# Reading a nanobody's interface with thioredoxin

The target is thioredoxin from Serendipita: MITEITSADQFRQVITQDAISIVDYHAPWCGPSKAILPMFAQLSELYNRINFYKVDVDEHAQLTQEAGARVYPTFIIYRGGAKVQTISGANPEGLTTLIKSAVRQA

The starting nanobody, numbered sequentially along its chain, is: EVQLVESGGGLVQPGGSLRLSCAASGRSISTFVVGWFRQAPGQEREFVALIDWTGDLTDYSDSAKGRFTISRDNAKNTVYLQMNSLKPEDTGVYFCAAVDIYRPGSLYWGQGTQVTVSS

The predicted pose of the binder on its target:
């Protein structure tokens, strides 16, 4: 299940946890970002040990800028407030490799 | 059209073993991530185990670790859950679920198989 980030305070709370979080910096107007979202959502139903979040880049431009997400989609793993790993672009193999990395660190 | 069919459930005494099968038809599971979930009456469905498409990554719930083993046999188009040292709290309907990593929108669920652990 993907949780949509609705505030900067919520974002800070979730990324500072000792749990592994993966965040999709998602642009609803961007073809590649729209195309990969269904796969991200479906994988979120199977991978129980990590937390899946989505940030709308238009609603949260400052969070997106601070994350360094310049290409959409950008996926970032967070743990304890730190970025662990980043990929950009709508790449199914890259996304699944990122998720595998996240599960191994959990 | 992909279909998943679970089998291998049944009634077993505490401490016993069962092997569940999740057999797929319609397409090869070679690109599927597959998970096992269970649901007791009146409870939410809960995660049990997961295996990625390569077989290289497996993951287990805390209650399953050390007792359950997930495996895959792509030649038989089947994923297995070996359940050992079964306890009454393992009772429930067991479902397999799968995503094909190369087909967005491809979440498939089986119909479930009943596992009952009682003396």
């Amino acid at each position: 299940m993907i949780t949509e980030i609705t505030s900067a305070d919520q974002f800070r709370q979730v990324i500072t946890q000792d749990a592994i979080s993966i965040v999709d910096y998602h642009a609803p107007w961007c073809g590649p970002s729209k195309a990969i979202l269904p796969m991200f959502a479906q994988l979120s139903e199977l991978y129980n040990r990590i937390n899946f979040y989505k940030v709308d880049v238009d609603e949260h431009a400052q969070l997106t800028q601070e994350a360094g997400a310049r290409v959409y989609p950008t996926f970032i793993i967070y743990r304890g407030g730190a970025k662990v790993q980043t990929i950009s672009g709508a790449n199914p193999e890259g996304l699944t490799t990122l998720i595998k990395s996240a599960v191994r660190q959990a | 059209e992909v279909q998943l069919v679970e089998s291998g459930g049944g009634l077993v005494q505490p401490g016993g073993s069962l092997r569940l099968s999740c057999a797929a038809s319609g397409r090869s599971i070679s690109t599927f991530v597959v998970g096992w979930f269970r649901q007791a009456p009146g409870q939410e469905r809960e995660f049990v185990a997961l295996i990625d498409w390569t077989g290289d990554l497996t993951d287990y719930s805390d209650s399953a670790k050390g007792r359950f083993t997930i495996s895959r046999d792509n030649a038989k188009n089947t994923v297995y859950l070996q359940m050992n040292s079964l306890k009454p709290e393992d009772t429930g309907v067991y479902f397999c679920a799968a995503v094909d990593i190369y087909r967005p929108g491809s979440l498939y669920w089986g119909q479930g198989t009943q596992v009952t652990v009682s003396s």

Every binding outcome here is a prediction drawn from modeled complexes, so neither structures nor outcomes are measured.

## Around the target's E45, L46 and Y47

Does the V33I variant lose predicted affinity relative to the template, meaning the best design so far?

Prediction: Yes, affinity is lost. Binder V33, in CDR1, rests against target L46 and Y47. Isoleucine keeps both contacts and reaches target T96, but binder V99 loses touch with target L43. The added carbon may disturb the neighboring packing by more than the new contact is worth.

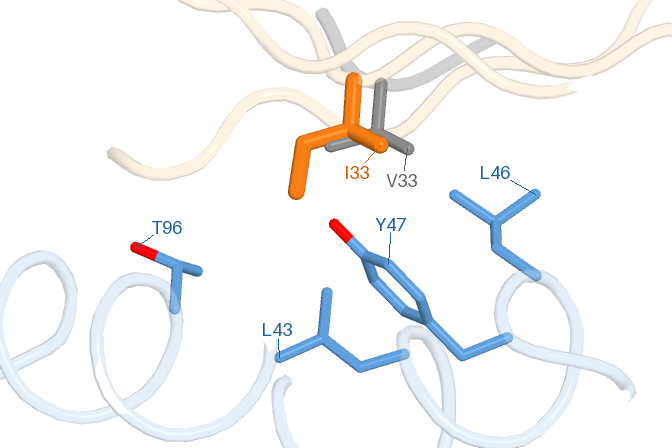
V33I near target L43, L46, Y47 and T96, with the old side chain gray, the new one orange and target residues blue. Here and below, any dashes link polar atoms that lie close in one sampled model; the text follows the consensus of the predictions, so the two can differ.

Is the V33L variant expected to bind less or more avidly than the template?

Prediction: Far less avidly. No reliable complex emerges, so leucine's contacts are unknown. Both larger hydrophobic residues do worse than valine, which suggests that space beside target L46 and Y47 is tight.

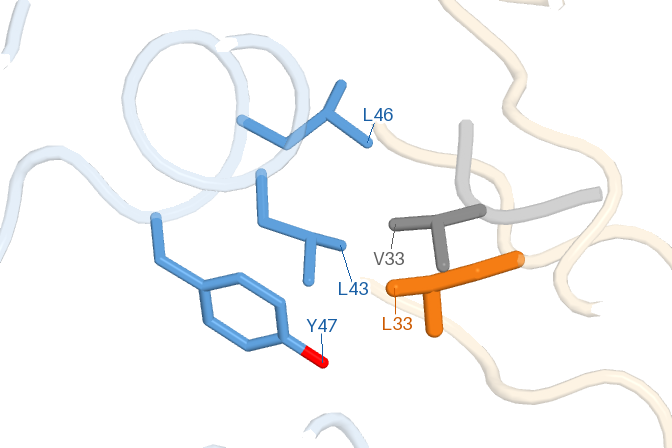
V33L with target L43, L46 and Y47.

How does L107K alter the binder's modeled recognition of the target?

Prediction: Recognition worsens sharply. Binder L107, in CDR3, lies against target Q42 and E45. Lysine could in principle pair with the glutamate, but the variant finds no convincing binding position. Leucine's nonpolar packing probably matters more here than an opposite charge.

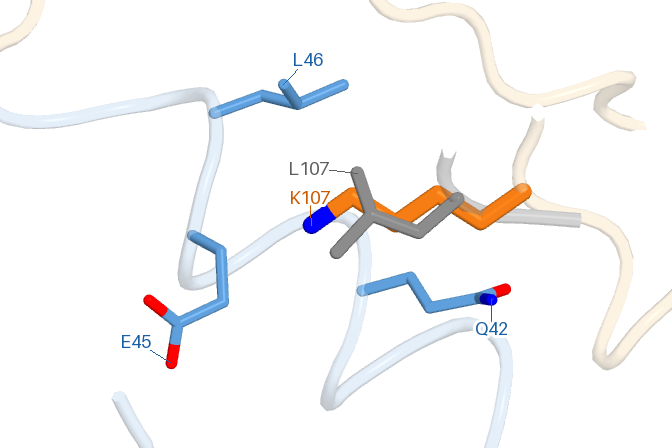
L107K with target Q42, E45 and L46.

Would the L50Y variant be expected to bind more tightly or more loosely than the template?

Prediction: Much more loosely. Binder L50, in CDR2, shares target L46 and Y47 with binder V33. With tyrosine, the binder's placement becomes uncertain. A rigid ring tipped with a hydroxyl is probably too bulky for this hydrophobic spot.

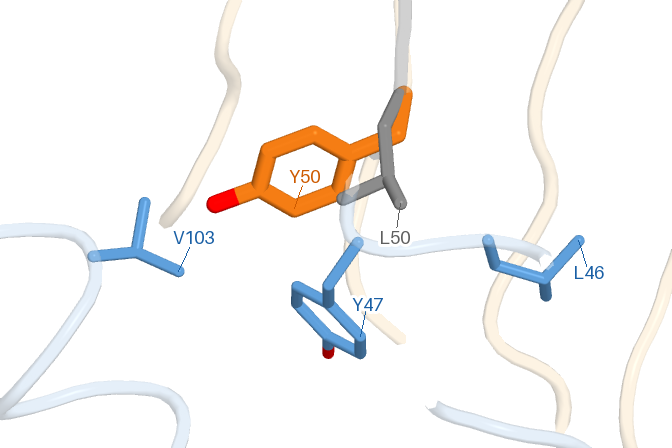
L50Y laid onto the template's pose, with target L46, Y47 and V103.

## CDR2 and CDR3 along the target's helices

True or false: L57V would cost the binder some of its predicted binding.

Prediction: False; binding is about the same, and the template stays. Binder L57, in CDR2, touches target K100 and V103. Valine keeps both and adds target R104. Either aliphatic residue seems able to cover the valine and the carbon stems of these basic side chains.

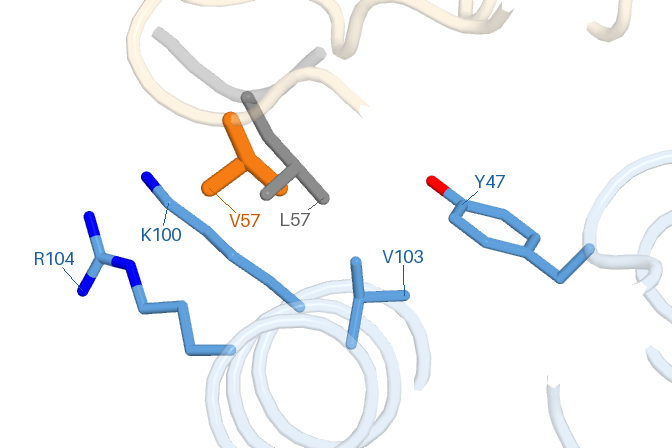
L57V with target Y47, K100, V103 and R104.

What is the computed binding outcome of D56K?

Prediction: A large reduction. Binder D56, in CDR2, forms a salt bridge with target R104, and the lysine variant yields no dependable complex. Reversing the charge removes that pairing and likely introduces repulsion from target R104 and nearby K100.

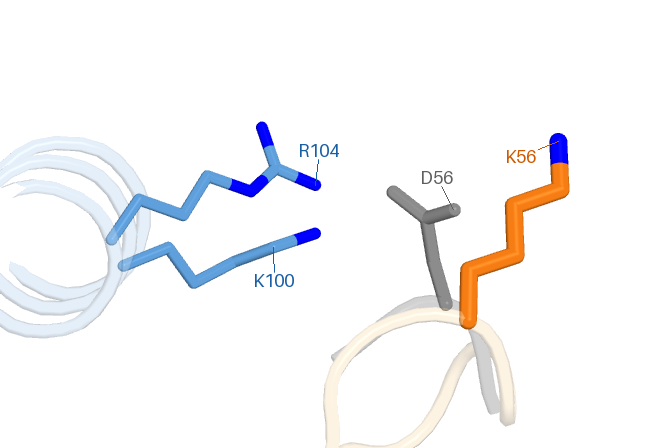
D56K laid onto the template's pose, with target K100 and R104.

Does the I101M variant lose predicted affinity for the target?

Prediction: Yes, affinity falls. Binder I101, in CDR3, nestles against target M39 and T96. Methionine keeps T96 but trades M39 for target L43, while binder V99 loses its own contact with L43. The longer, more flexible chain may intrude on its neighbor's space.

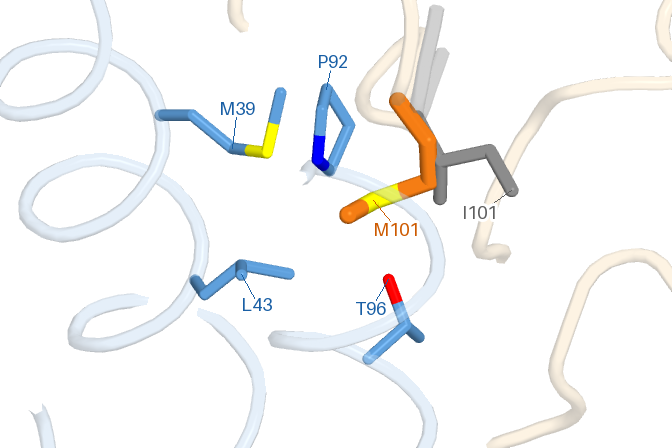
I101M with target M39, L43, P92 and T96.

Is the V99G variant expected to bind less or more avidly than the template?

Prediction: Less avidly. Binder V99, in CDR3, covers target Q42, L43 and L46, whereas glycine only grazes Q42 and L46. Binder S106 also loses a backbone hydrogen bond to Q42. Binder D52, P104 and L107 gain contacts with target K100, P38 and L46 respectively, but these apparently cannot make up for the missing valine.

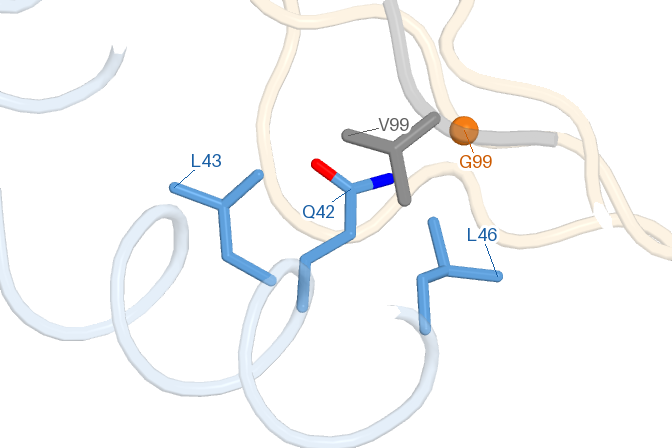
V99G with target Q42, L43 and L46.

How does D52N alter the binder's modeled recognition of the target?

Prediction: Recognition becomes far worse. Binder D52, in CDR2, makes a salt bridge with target K100, and with asparagine no trustworthy arrangement is found. The two side chains are nearly the same size and shape, so the lost negative charge is the likely cause.

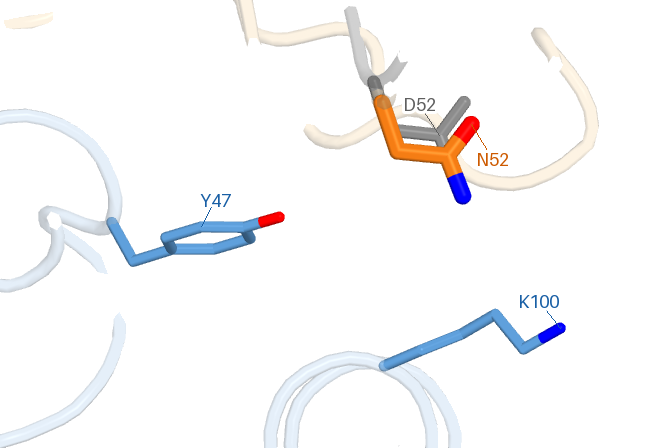
D52N with target Y47 and K100.

Would the L50I variant be expected to bind more tightly or more loosely than the template?

Prediction: Neither; it binds about as well, and the template keeps leucine. Isoleucine touches the same target L46 and Y47. Binder D52 and L107 gain packing against target K100 and L46 respectively, while binder D59 loses packing against target R49. Set beside L50Y, this suggests that the site tolerates different branching at the same size.

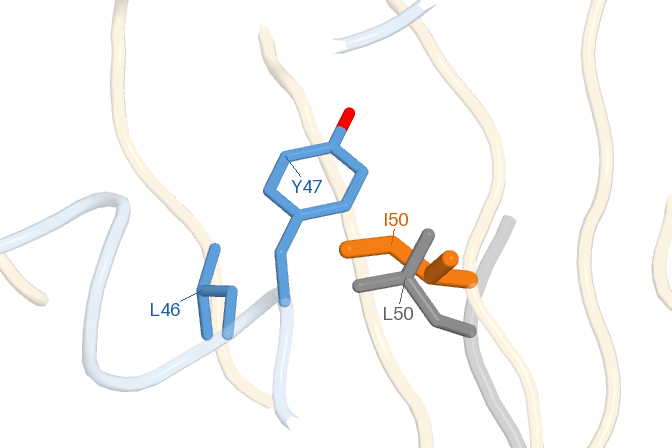
L50I with target L46 and Y47.

True or false: D52Q would cost the binder some of its predicted binding.

Prediction: True, much binding is lost. Glutamine is longer than aspartate and cannot form the salt bridge to target K100, and the complex cannot be modeled with confidence. Neutral amides of two lengths fare very poorly here, strengthening the inference that the charge matters.

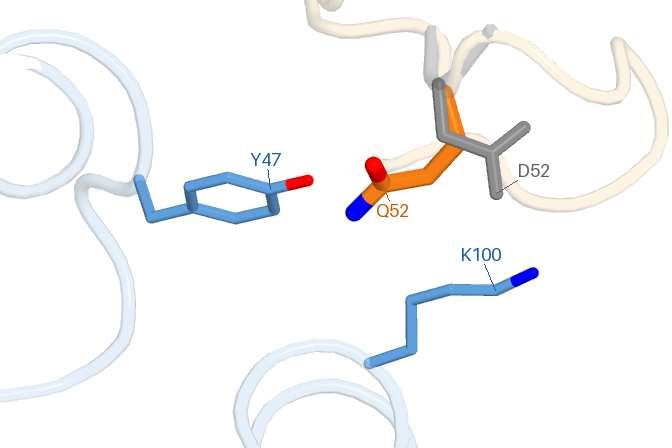
D52Q laid onto the template's pose, with target Y47 and K100.

## Around the target's Q42, R49 and K100

What is the computed binding outcome of G105N?

Prediction: An improvement, and this variant becomes the template. Binder G105, in CDR3, makes a backbone hydrogen bond to target Q42, and asparagine makes the same bond, so the contacts do not explain the gain. Asparagine can adopt some of glycine's unusual backbone angles while being less flexible, which might steady the loop.

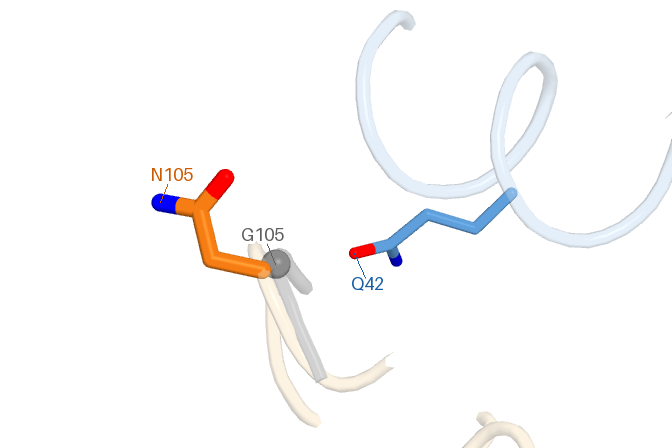
G105N with target Q42.

Does the D59E variant lose predicted affinity relative to the new template?

Prediction: Yes, affinity drops. Binder D59, in CDR2, touches target R49 and V103 and forms a salt bridge with R49. Glutamate preserves all of this and adds a hydrogen bond to the R49 backbone, so the contacts leave the loss unexplained. The longer side chain may pay more to be held in place.

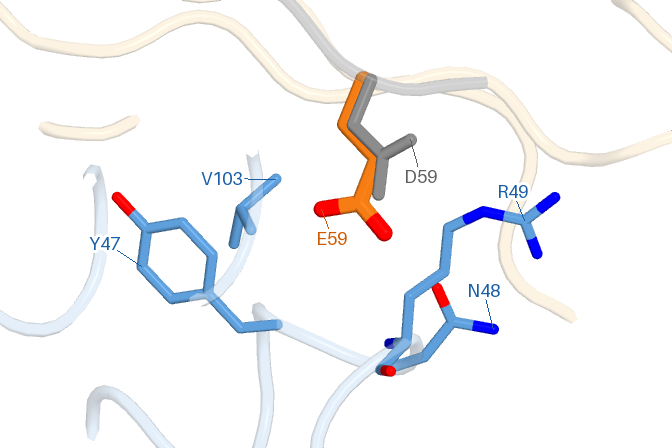
D59E with target Y47, N48, R49 and V103.

Is the P104S variant expected to bind less or more avidly than the template?

Prediction: More avidly, so P104S joins G105N in the template. Binder P104, in CDR3, only brushes target Q42, and serine makes similarly faint contact with target P38, M39 and Q42. However, neighboring binder R103 gains a backbone hydrogen bond to Q42. Removing proline's ring may free the loop to settle around that glutamine.

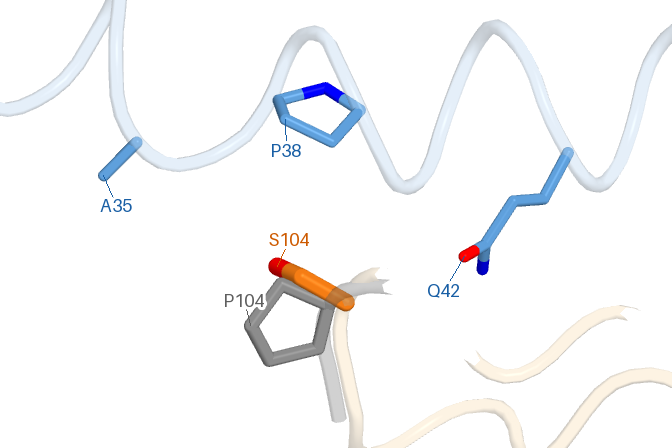
P104S with target A35, P38 and Q42.

How does N105L alter the binder's modeled recognition of the target?

Prediction: Recognition deteriorates greatly. Binder N105 bonds to target Q42 through its backbone, while leucine hardly reaches it. Binder R103 and S106 lose their hydrogen bonds to Q42 as well. Binder L107 gains a backbone bond to Q42 and contact with target L46, evidently too little to compensate. Leucine probably disfavors a loop shape that both glycine and asparagine allow.

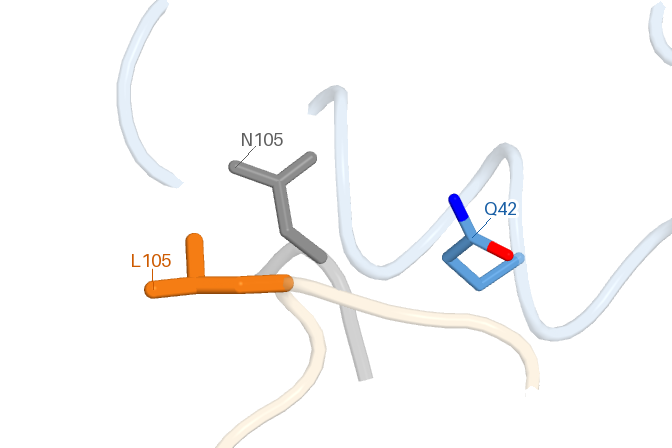
N105L with target Q42.

Would the V99I variant be expected to bind more tightly or more loosely than the template?

Prediction: More loosely. Like valine, isoleucine sits against target Q42, L43 and L46. Binder T54 gains a hydrogen bond to target K100, but binder R103 and S106 each lose one to Q42. Since glycine also does worse, valine appears to be the size that fills this site without disturbing CDR3.

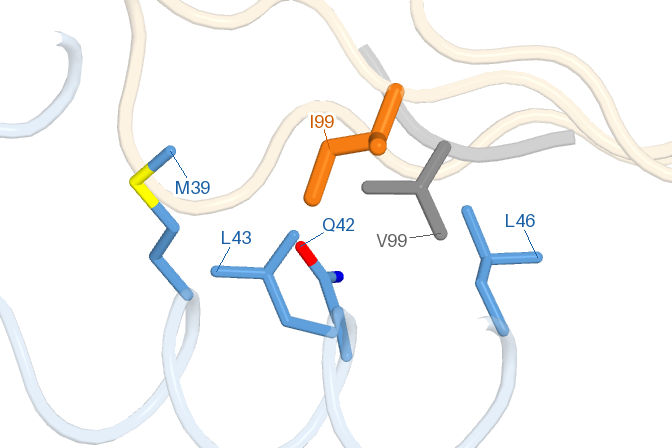
V99I with target M39, Q42, L43 and L46.

True or false: W53D would cost the binder some of its predicted binding.

Prediction: False; it gains binding, and W53D enters the template. Binder W53, in CDR2, leans on target T96. Aspartate gives up that contact for a salt bridge with target K100. Binder D52 also gains packing against K100, and binder D100 gains a backbone hydrogen bond to target Q42. A second acid beside the lysine seems to suit this surface better than a large aromatic ring.

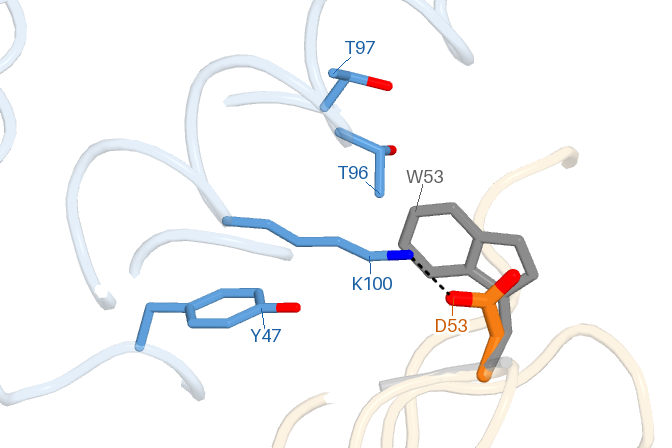
W53D with target Y47, T96, T97 and K100.

## What the target wants from a binder

The best design overall carries W53D, P104S and G105N. Its modeled interface is confident, and it is predicted to bind far better than the starting nanobody.

Its sequence is: EVQLVESGGGLVQPGGSLRLSCAASGRSISTFVVGWFRQAPGQEREFVALIDDTGDLTDYSDSAKGRFTISRDNAKNTVYLQMNSLKPEDTGVYFCAAVDIYRSNSLYWGQGTQVTVSS

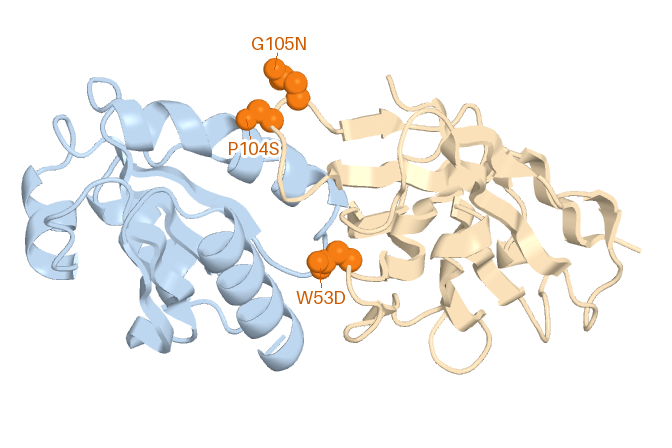
The whole final complex, with the target pale blue, the binder pale orange and the side chains that differ from the start as orange spheres.

On the hydrophobic patch formed by target L43, L46 and Y47, the predictions favor closely fitting aliphatic side chains: valine at binder positions 33 and 99, and leucine or isoleucine at 50. Binder F37 and F47, which are never varied, extend the contact over target L46, N48 and R49. Nearby, the models prefer isoleucine at binder 101 against target T96 and leucine at binder 107 against target E45. Binder 57 accepts leucine or valine beside target V103.

Opposite the target's basic residues, the predictions favor aspartate: at binder 52 and 53 for target K100, and at binder 59 for target R49. Aspartate is also preferred to lysine at binder 56, although its starting salt bridge to target R104 does not appear in the final model.

Around target Q42, they favor a CDR3 that offers backbone hydrogen bonds, made in the final model by binder D100, R103, N105 and S106. Serine at binder 104 and asparagine at 105 appear to support that shape.

The predictions argue against extra bulk at binder 33, 50 or 99, glycine at 99, neutral amides at 52, lysine at 56 or 107, and leucine at 105. They also discourage seemingly mild replacements such as D59E and I101M, since keeping the chemistry, or even adding a contact, does not ensure better predicted binding.